A helical protein surface that mixes very small side chains with bulky nonpolar, polar and charged ones poses a problem of both shape and chemistry: a binder must follow its uneven contours and compensate for the water it displaces. Here that surface belongs to a cytochrome c from Alphaproteobacteria, and the binder is a helical miniprotein of 94 residues.

The target sequence is: MKRMLILSAVGLLCLGGAANAQGAPEALVKARQAGMILSGNVVGGIKAAIDAGQAPSTQRGAVRGLARWAHTLPDLFPEGTDPDTVDTGAKPAVWTDRAGFNAKAAEFSAAVDRLSQLSQGDDAAAFSAQWATVRAGCQSCHSVYKD

The starting design is: SEEEEQLEEFIEFLEKKIEETEDEELKEKLKNFVENLEFFVGFVKAAPTVGISKNLVDNIKVLFRQYAFMLLKKAMPDASDEEIEKILDKYLGV

Co-folded model of the target and the binder:
Amino acid sequence: MKRMLILSAVGLLCLGGAANAQGAPEALVKARQAGMILSGNVVGGIKAAIDAGQAPSTQRGAVRGLARWAHTLPDLFPEGTDPDTVDTGAKPAVWTDRAGFNAKAAEFSAAVDRLSQLSQGDDAAAFSAQWATVRAGCQSCHSVYKD
Amino acid sequence: SEEEEQLEEFIEFLEKKIEETEDEELKEKLKNFVENLEFFVGFVKAAPTVGISKNLVDNIKVLFRQYAFMLLKKAMPDASDEEIEKILDKYLGV
């Protein structure tokens, strides 16, 4: 049974915005954590395809999804979702060094965009090398901005 | 909403695939995917009331779609890519 939330949802529809507003930062943090996990899984899936000898073009969809994620990523860290405010694995540096965080995010998205460009061709060696650059970008950002 | 309902139906579909899957590694990946999808359902429920854009929601949904495609290729080895894309169109819409 949903305890107080069921009653809030049914009996307080005209007040539901206030209750949902208080839960919004936590919902965003959980969704961005899920997105981080899924992006890692996609990166791993691309590696498995490379190791299996599949052509870069078989990975166009996966890389496009990763590119959309990469370009969206800085928007998932608004004020009010920092670790002093909500339970998150993101370090305070994301907000206290916002310019540095944005620069790392831009480097990552540029690397994924290059991978996307290579997925449209047939240069498997270049695609594999760029995959390694994308993977290193994930680790580089995490080492500074993630617990 | 219709979007929330579609995602919940997708979870049910995936839970059936988990029961049918004998590969323990794949089964674990499917279970983890369902857990992350459940978090995403919560986000979708909250997004309209806090002004989060549809574009942001859709971009995350595309990521879920691409990983789901990878998992379903392994879980449904007899299904064509087109059949899997139709399943993902039904439940995710992006």
């Amino acid at each position: 049974m949903k305890r107080m939330l069921i009653l809030s949802a049914v009996g307080l529809l005209c007040l539901g915005g206030a209750a949902n507003a208080q839960g919004a930062p936590e919902a965003l943090v959980k969704a961005r954590q899920a997105g981080m996990i899924l992006s890692g899984n996609v990166v791993g899936g691309i590696k498995a395809a490379i190791d299996a000898g599949q052509a870069p073009s078989t990975q166009r969809g996966a890389v496009r999804g990763l590119a959309r994620w990469a370009h969206t990523l800085p928007d998932l860290f608004p004020e009010g979702t920092d670790p002093d405010t909500v339970d998150t694995g993101a370090k305070p540096a994301v907000w206290t060094d916002r310019a540095g965080f944005n620069a790392k995010a831009a480097e990552f998205s540029a690397a994924v965009d290059r991978l996307s460009q290579l997925s449209q061709g047939d240069d498997a060696a270049a695609f594999s090398a760029q995959w390694a650059t994308v993977r290193a970008g994930c680790q580089s950002c995490h080492s500074v901005y993630k617990d | 909403s219709e979007e929330e309902e579609q995602l919940e139906e997708f979870i049910e579909f995936l839970e059936k695939k988990i029961e049918e899957t004998e590969d323990e590694e794949l089964k674990e990946k499917l279970k983890n995917f369902v857990e992350n999808l459940e978090f995403f359902v919560g986000f979708v429920k909250a997004a309209p009331t806090v002004g989060i854009s549809k574009n942001l929601v859709d971009n995350i949904k595309v990521l879920f779609r691409q990983y789901a495609f990878m998992l379903l290729k392994k879980a449904m080895p007899d299904a064509s890519d087109e059949e899997i894309e139709k399943i993902l169109d039904k439940y995710l819409g992006v």

All structures and outcomes here are computed, and none comes from an assay. Each candidate makes one change to the current lead, the best binder so far. At first this is the starting design, which has no reliable placement on the target.

Candidate 1 changes Tyr67 to Trp in binder helix 3. With this in place, predicted binding to the target is weaker than for the current lead. Neither design is placed reliably, so contacts cannot explain the cost of the larger ring.

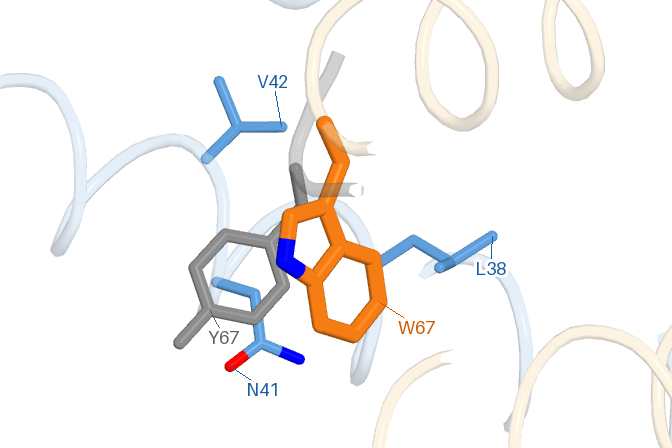
Binder Tyr67 to Trp, with the old side chain in gray, the new one in orange, and target Leu38, Asn41 and Val42 in blue. These views use one predicted model apiece and draw its polar contacts as dashes; the text counts only contacts that most of the models share.

With Tyr67 to His, candidate 2, the modelled complex seems more loosely bound. The ring is now smaller and more polar, but the binding geometry remains too uncertain to interpret.

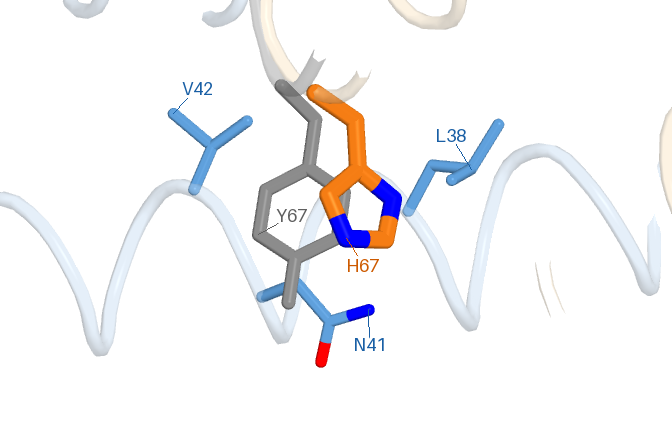
Binder Tyr67 to His, with target Leu38, Asn41 and Val42.

Candidate 3 changes Leu63 to Asp in helix 3, and predicted binding worsens. A carboxylate is generally harder to bury than leucine, although no trustworthy contacts are available to test that explanation.

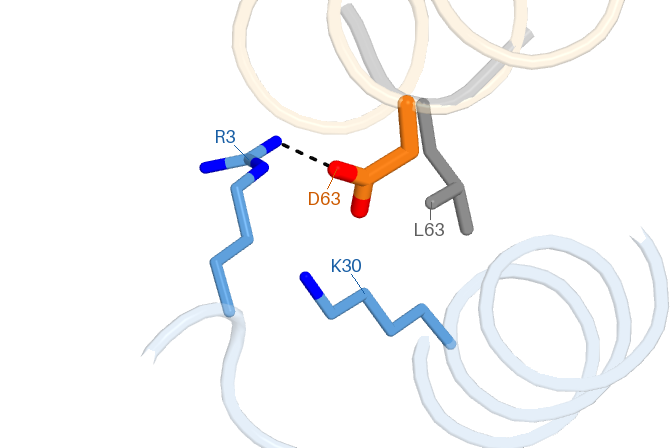
Binder Leu63 to Asp, with the old binder superimposed on the new pose and target Arg3 and Lys30 drawn.

Candidate 4 changes Asn59 to Tyr, also in helix 3. Binding is predicted to be weaker than for the current lead. A small amide gives way to a large aromatic ring, and neither has a dependable position against the target.

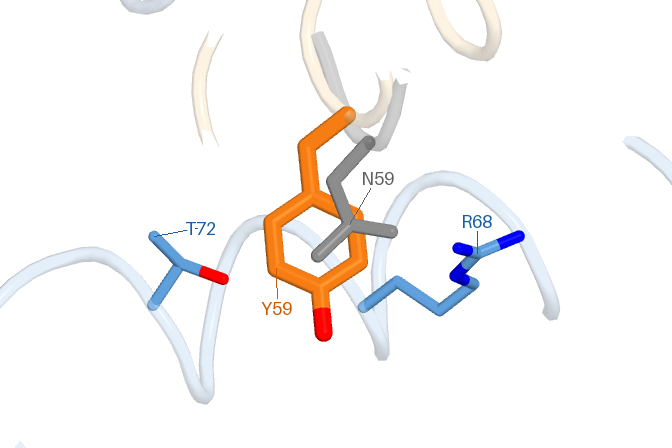
Binder Asn59 to Tyr, with target Arg68 and Thr72.

With Leu63 to Ser, candidate 5, the computed complex seems more loosely bound. Serine offers less nonpolar surface, which may matter, but the binder's placement is still unresolved.

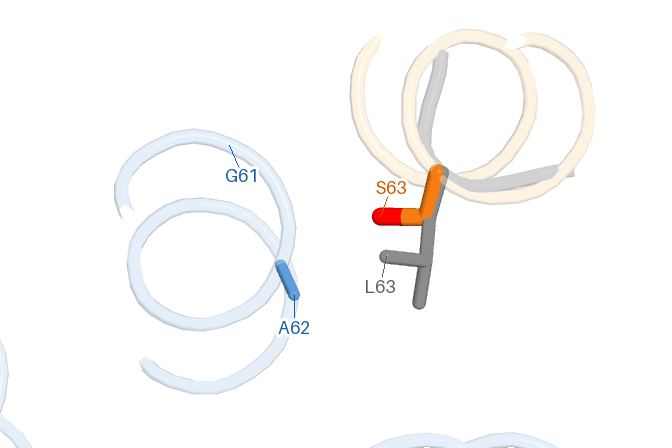
Binder Leu63 to Ser, with the old binder superimposed on the new pose and target Gly61 and Ala62 drawn.

Candidate 6 changes Asn36 to Tyr in helix 2, and predicted binding improves. The binder now takes a defined position, with Tyr36 resting against target Ala34, Ile37 and Leu38. The larger side chain plausibly covers this nonpolar patch better than a short amide can. This candidate becomes the current lead.

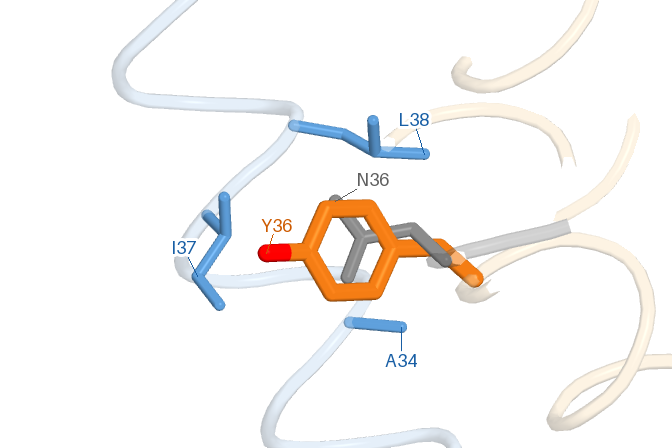
Binder Asn36 to Tyr, with target Ala34, Ile37 and Leu38.

With Leu63 to Phe in place, candidate 7 is expected to bind more weakly than the current lead. Binder Leu63 sits among target Gly35, Leu38, Ser39 and Trp69, whereas the phenylalanine variant can no longer be placed reliably. The ring may be too bulky for that space.

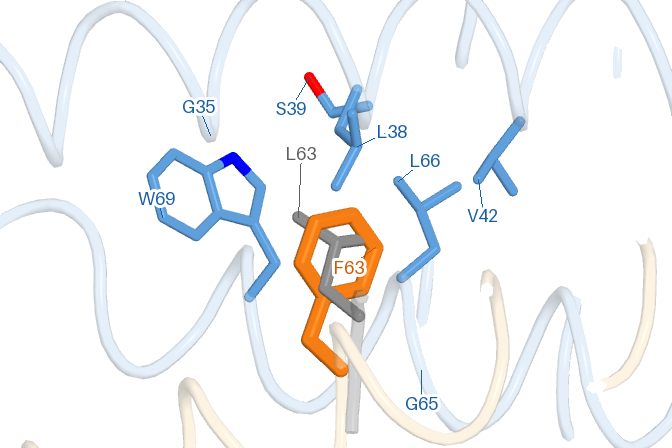
Binder Leu63 to Phe, with target Gly35, Leu38, Ser39, Val42, Gly65, Leu66 and Trp69.

Candidate 8 changes Thr49 to Arg in helix 2, and the modelled complex seems far more tightly bound. Threonine makes no consistent contact, and arginine only grazes target Gln22, Gly23 and Ala24. Binder Arg65 also comes near target Arg64, a normally unfavorable pairing of like charges. These contacts do not account for so large a gain. The change joins Tyr36 in the current lead.

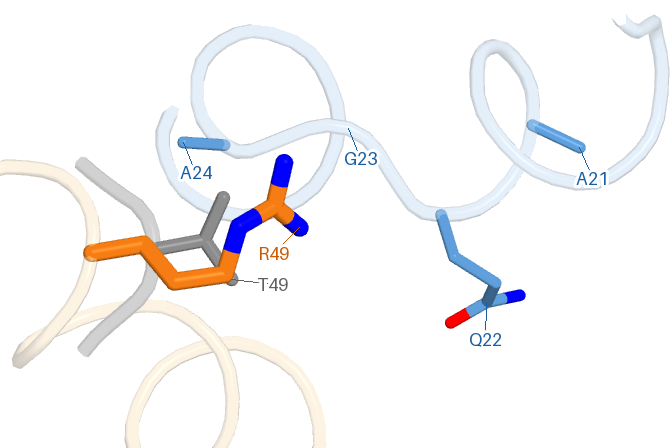
Binder Thr49 to Arg, with target Ala21, Gln22, Gly23 and Ala24.

Candidate 9 repeats Leu63 to Phe, now with Arg49 present, and predicted binding worsens sharply. The ring keeps leucine's partners and also reaches target Val42 and Gly65. Elsewhere, binder Asn59 loses its hydrogen bond to target Thr72, binder Gln66 leaves target Ala62, and binder Arg65 parts from target Arg64. The extra bulk may disturb the seating of helix 3, costing more than the added contacts repay.

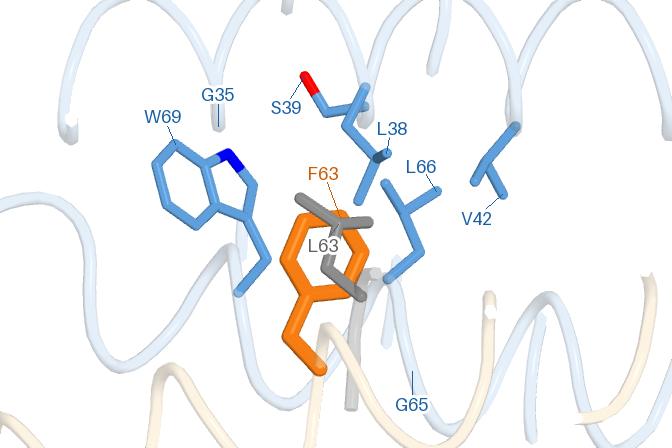
Binder Leu63 to Phe, with target Gly35, Leu38, Ser39, Val42, Gly65, Leu66 and Trp69.

Candidate 10 changes Ile60 to Gly in helix 3. Computed binding is far weaker than for the current lead. Isoleucine lies against target Leu76, while glycine merely brushes target Trp69. Binder Gln66 gains a hydrogen bond to the backbone of target Ala62, and the two arginines separate, but neither compensates. Lost nonpolar packing and glycine's tendency to destabilize helices are both plausible causes.

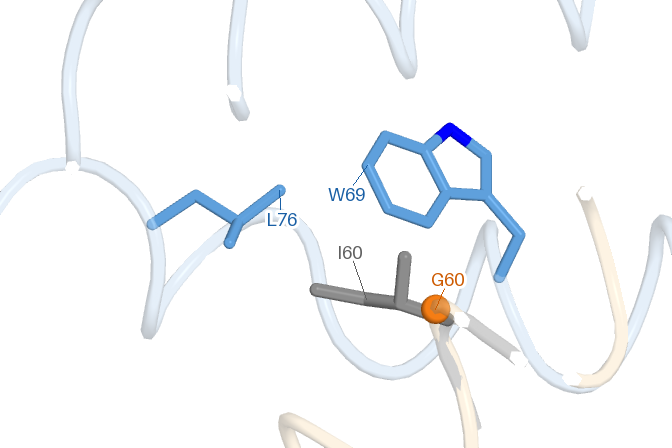
Binder Ile60 to Gly, with target Trp69 and Leu76.

With Phe33 to Met in helix 2, candidate 11, the predicted complex seems more loosely bound. Phenylalanine contacts target Leu38, whereas the flexible methionine finds no lasting partner. Hydrogen bonds appear from binder Gln66 to the target Ala62 backbone and from binder Tyr67 to target Asn41, and the arginines move apart. The ring's packing appears to be worth more than these adjustments.

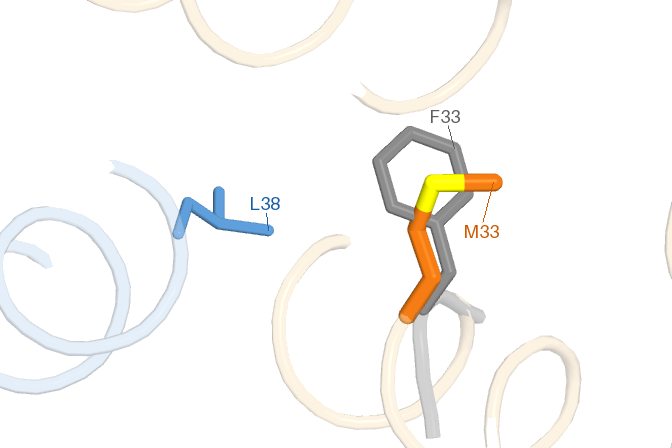
Binder Phe33 to Met, with target Leu38.

Candidate 12 changes Val50 to Lys in helix 2, and computed binding worsens greatly. Both side chains touch target Ala24, but the binder shifts and its Tyr67 loses contact with target Val42. A long, charged side chain may be hard to accommodate here without displacing other parts of the interface.

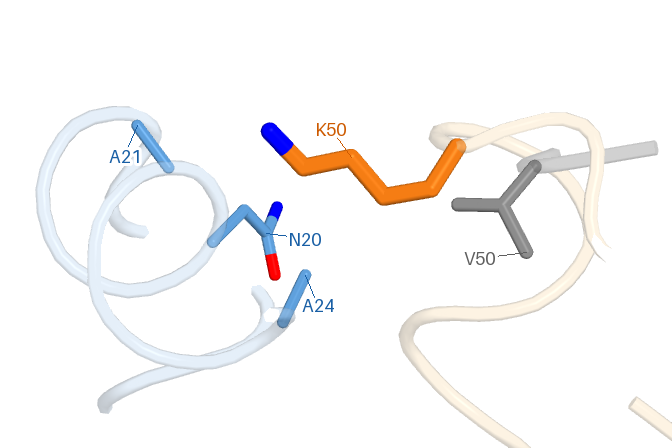
Binder Val50 to Lys, with target Asn20, Ala21 and Ala24.

With Leu63 to Glu in place, candidate 13 is predicted to bind far more weakly than the current lead. Leucine's fit among target Gly35, Leu38, Ser39 and Trp69 gives way to an uncertain placement of the whole binder. Together with the aspartate, serine and phenylalanine variants, this suggests that the position needs a nonpolar side chain of about leucine's size.

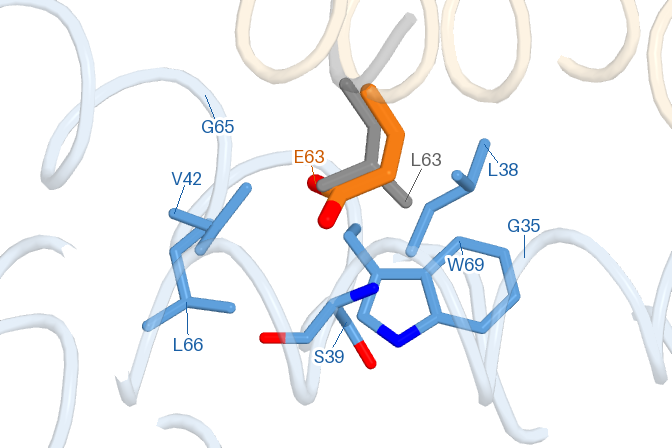
Binder Leu63 to Glu, with target Gly35, Leu38, Ser39, Val42, Gly65, Leu66 and Trp69.

With Tyr36 to Lys, candidate 14, the modelled complex seems about as tightly bound as before. In the current lead, tyrosine touches target Ala34 and Ile37; lysine touches both and target Leu38. Binder Gln66 gains a hydrogen bond to the target Ala62 backbone, and the arginines separate. Lysine's methylene chain probably substitutes for the ring in a way the shorter asparagine cannot. Without a clear gain, Tyr36 stays.

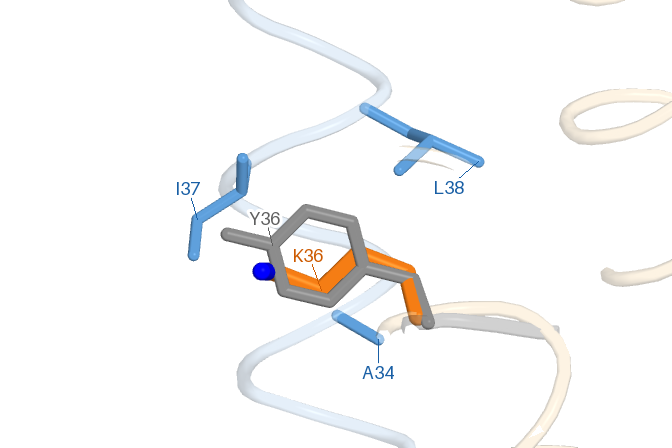
Binder Tyr36 to Lys, with target Ala34, Ile37 and Leu38.

Candidate 15 changes Asn59 to His, and predicted binding worsens sharply. Asparagine both packs against and hydrogen bonds to target Arg68 and Thr72. Histidine retains only the packing with Arg68 and the bond to Thr72. The compact amide seems to suit this polar pair better than a ring, consistent with the earlier tyrosine variant.

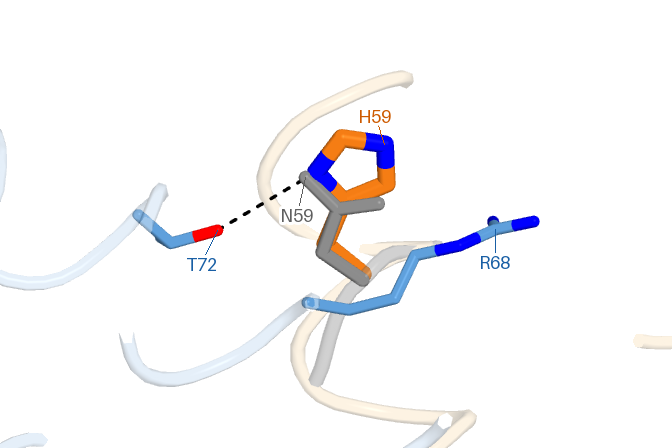
Binder Asn59 to His, with target Arg68 and Thr72.

Candidate 16 changes Phe64 to Leu in helix 3. Expected binding is far weaker than for the current lead. Both residues contact target Leu38, while binder Tyr67 gains a hydrogen bond to target Asn41 and the arginines part. The contacts leave the loss unexplained, though the larger ring might help support the binder's own helices.

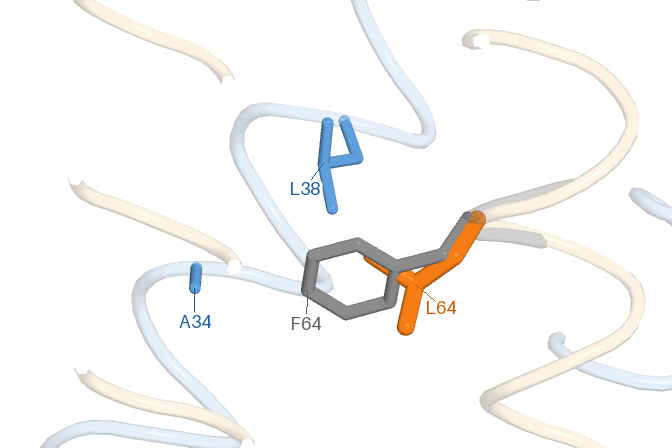
Binder Phe64 to Leu, with target Ala34 and Leu38.

With Gln66 to Glu in helix 3, candidate 17, the computed complex seems far more tightly bound. Glutamine lies against target Gly61 and Ala62. Glutamate keeps both contacts, adds target Gly65 and forms a salt bridge with target Arg64. Because the two side chains have nearly the same shape, the complementary charge is the likely source of the gain. This candidate becomes the current lead.

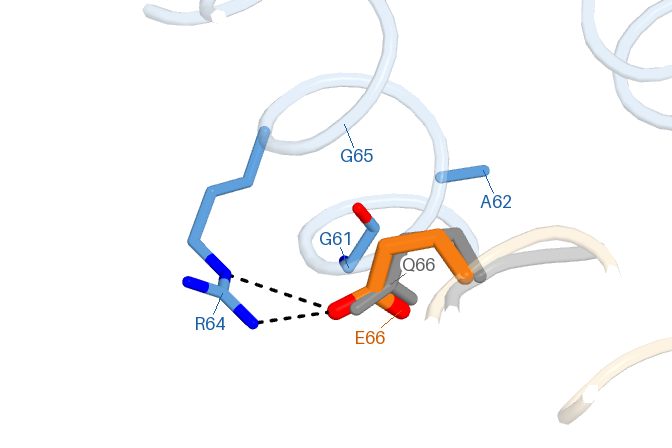
Binder Gln66 to Glu, with target Gly61, Ala62, Arg64 and Gly65.

Candidate 18 changes Tyr67 to Val, and modelled binding worsens greatly. Tyrosine spans target Leu38, Asn41 and Val42, but valine reaches only Leu38. Binder Val50 also loses target Ala24, and binder Met70 loses target Gly45. Shorter reach probably contributes, although the poorer results with tryptophan and histidine in the starting design suggest that tyrosine's particular shape and chemistry matter too.

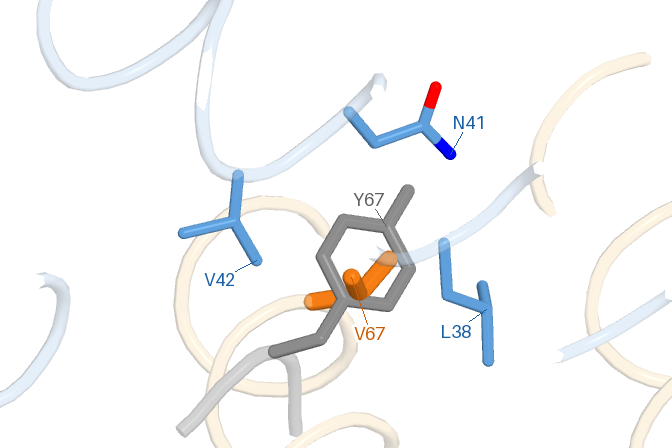
Binder Tyr67 to Val, with target Leu38, Asn41 and Val42.

The best design overall is candidate 17, which carries Asn36 to Tyr, Thr49 to Arg and Gln66 to Glu. It has a confidently modelled interface and is predicted to bind far better than the starting design.

Its sequence is: SEEEEQLEEFIEFLEKKIEETEDEELKEKLKNFVEYLEFFVGFVKAAPRVGISKNLVDNIKVLFREYAFMLLKKAMPDASDEEIEKILDKYLGV

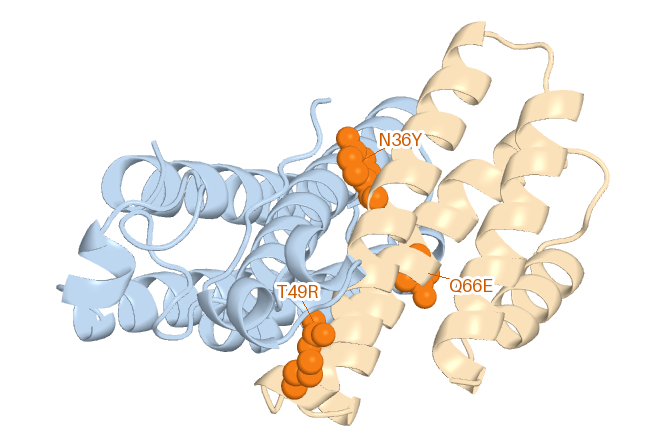
The whole final complex, with the target in pale blue, the binder in pale orange, and side chains that differ from the start as orange spheres.

For this target, the predictions favor a closely fitted nonpolar center. Binder Leu63 sits among target Gly35, Leu38, Ser39 and Trp69, while binder Ile60 covers target Leu76. The binder's aromatic Phe33, Phe64 and Tyr67 gather around target Leu38. Nearby, binder position 36 appears to need a side chain long enough to lie across target Ala34 and Ile37, and either tyrosine or lysine serves.

Around that center, they favor a small amide at binder position 59 for target Arg68 and Thr72, and glutamate at binder position 66 for target Arg64. Near target Ala24 they prefer a compact valine at binder position 50 and, for unclear reasons, arginine at 49. They disfavor charged, small polar or aromatic residues at binder position 63, rings at 59, glycine at 60, lysine at 50, and smaller substitutes for the aromatics at 33, 64 and 67. In these models, an extra hydrogen bond or the separation of like charges elsewhere does not make up for disturbing the central packing.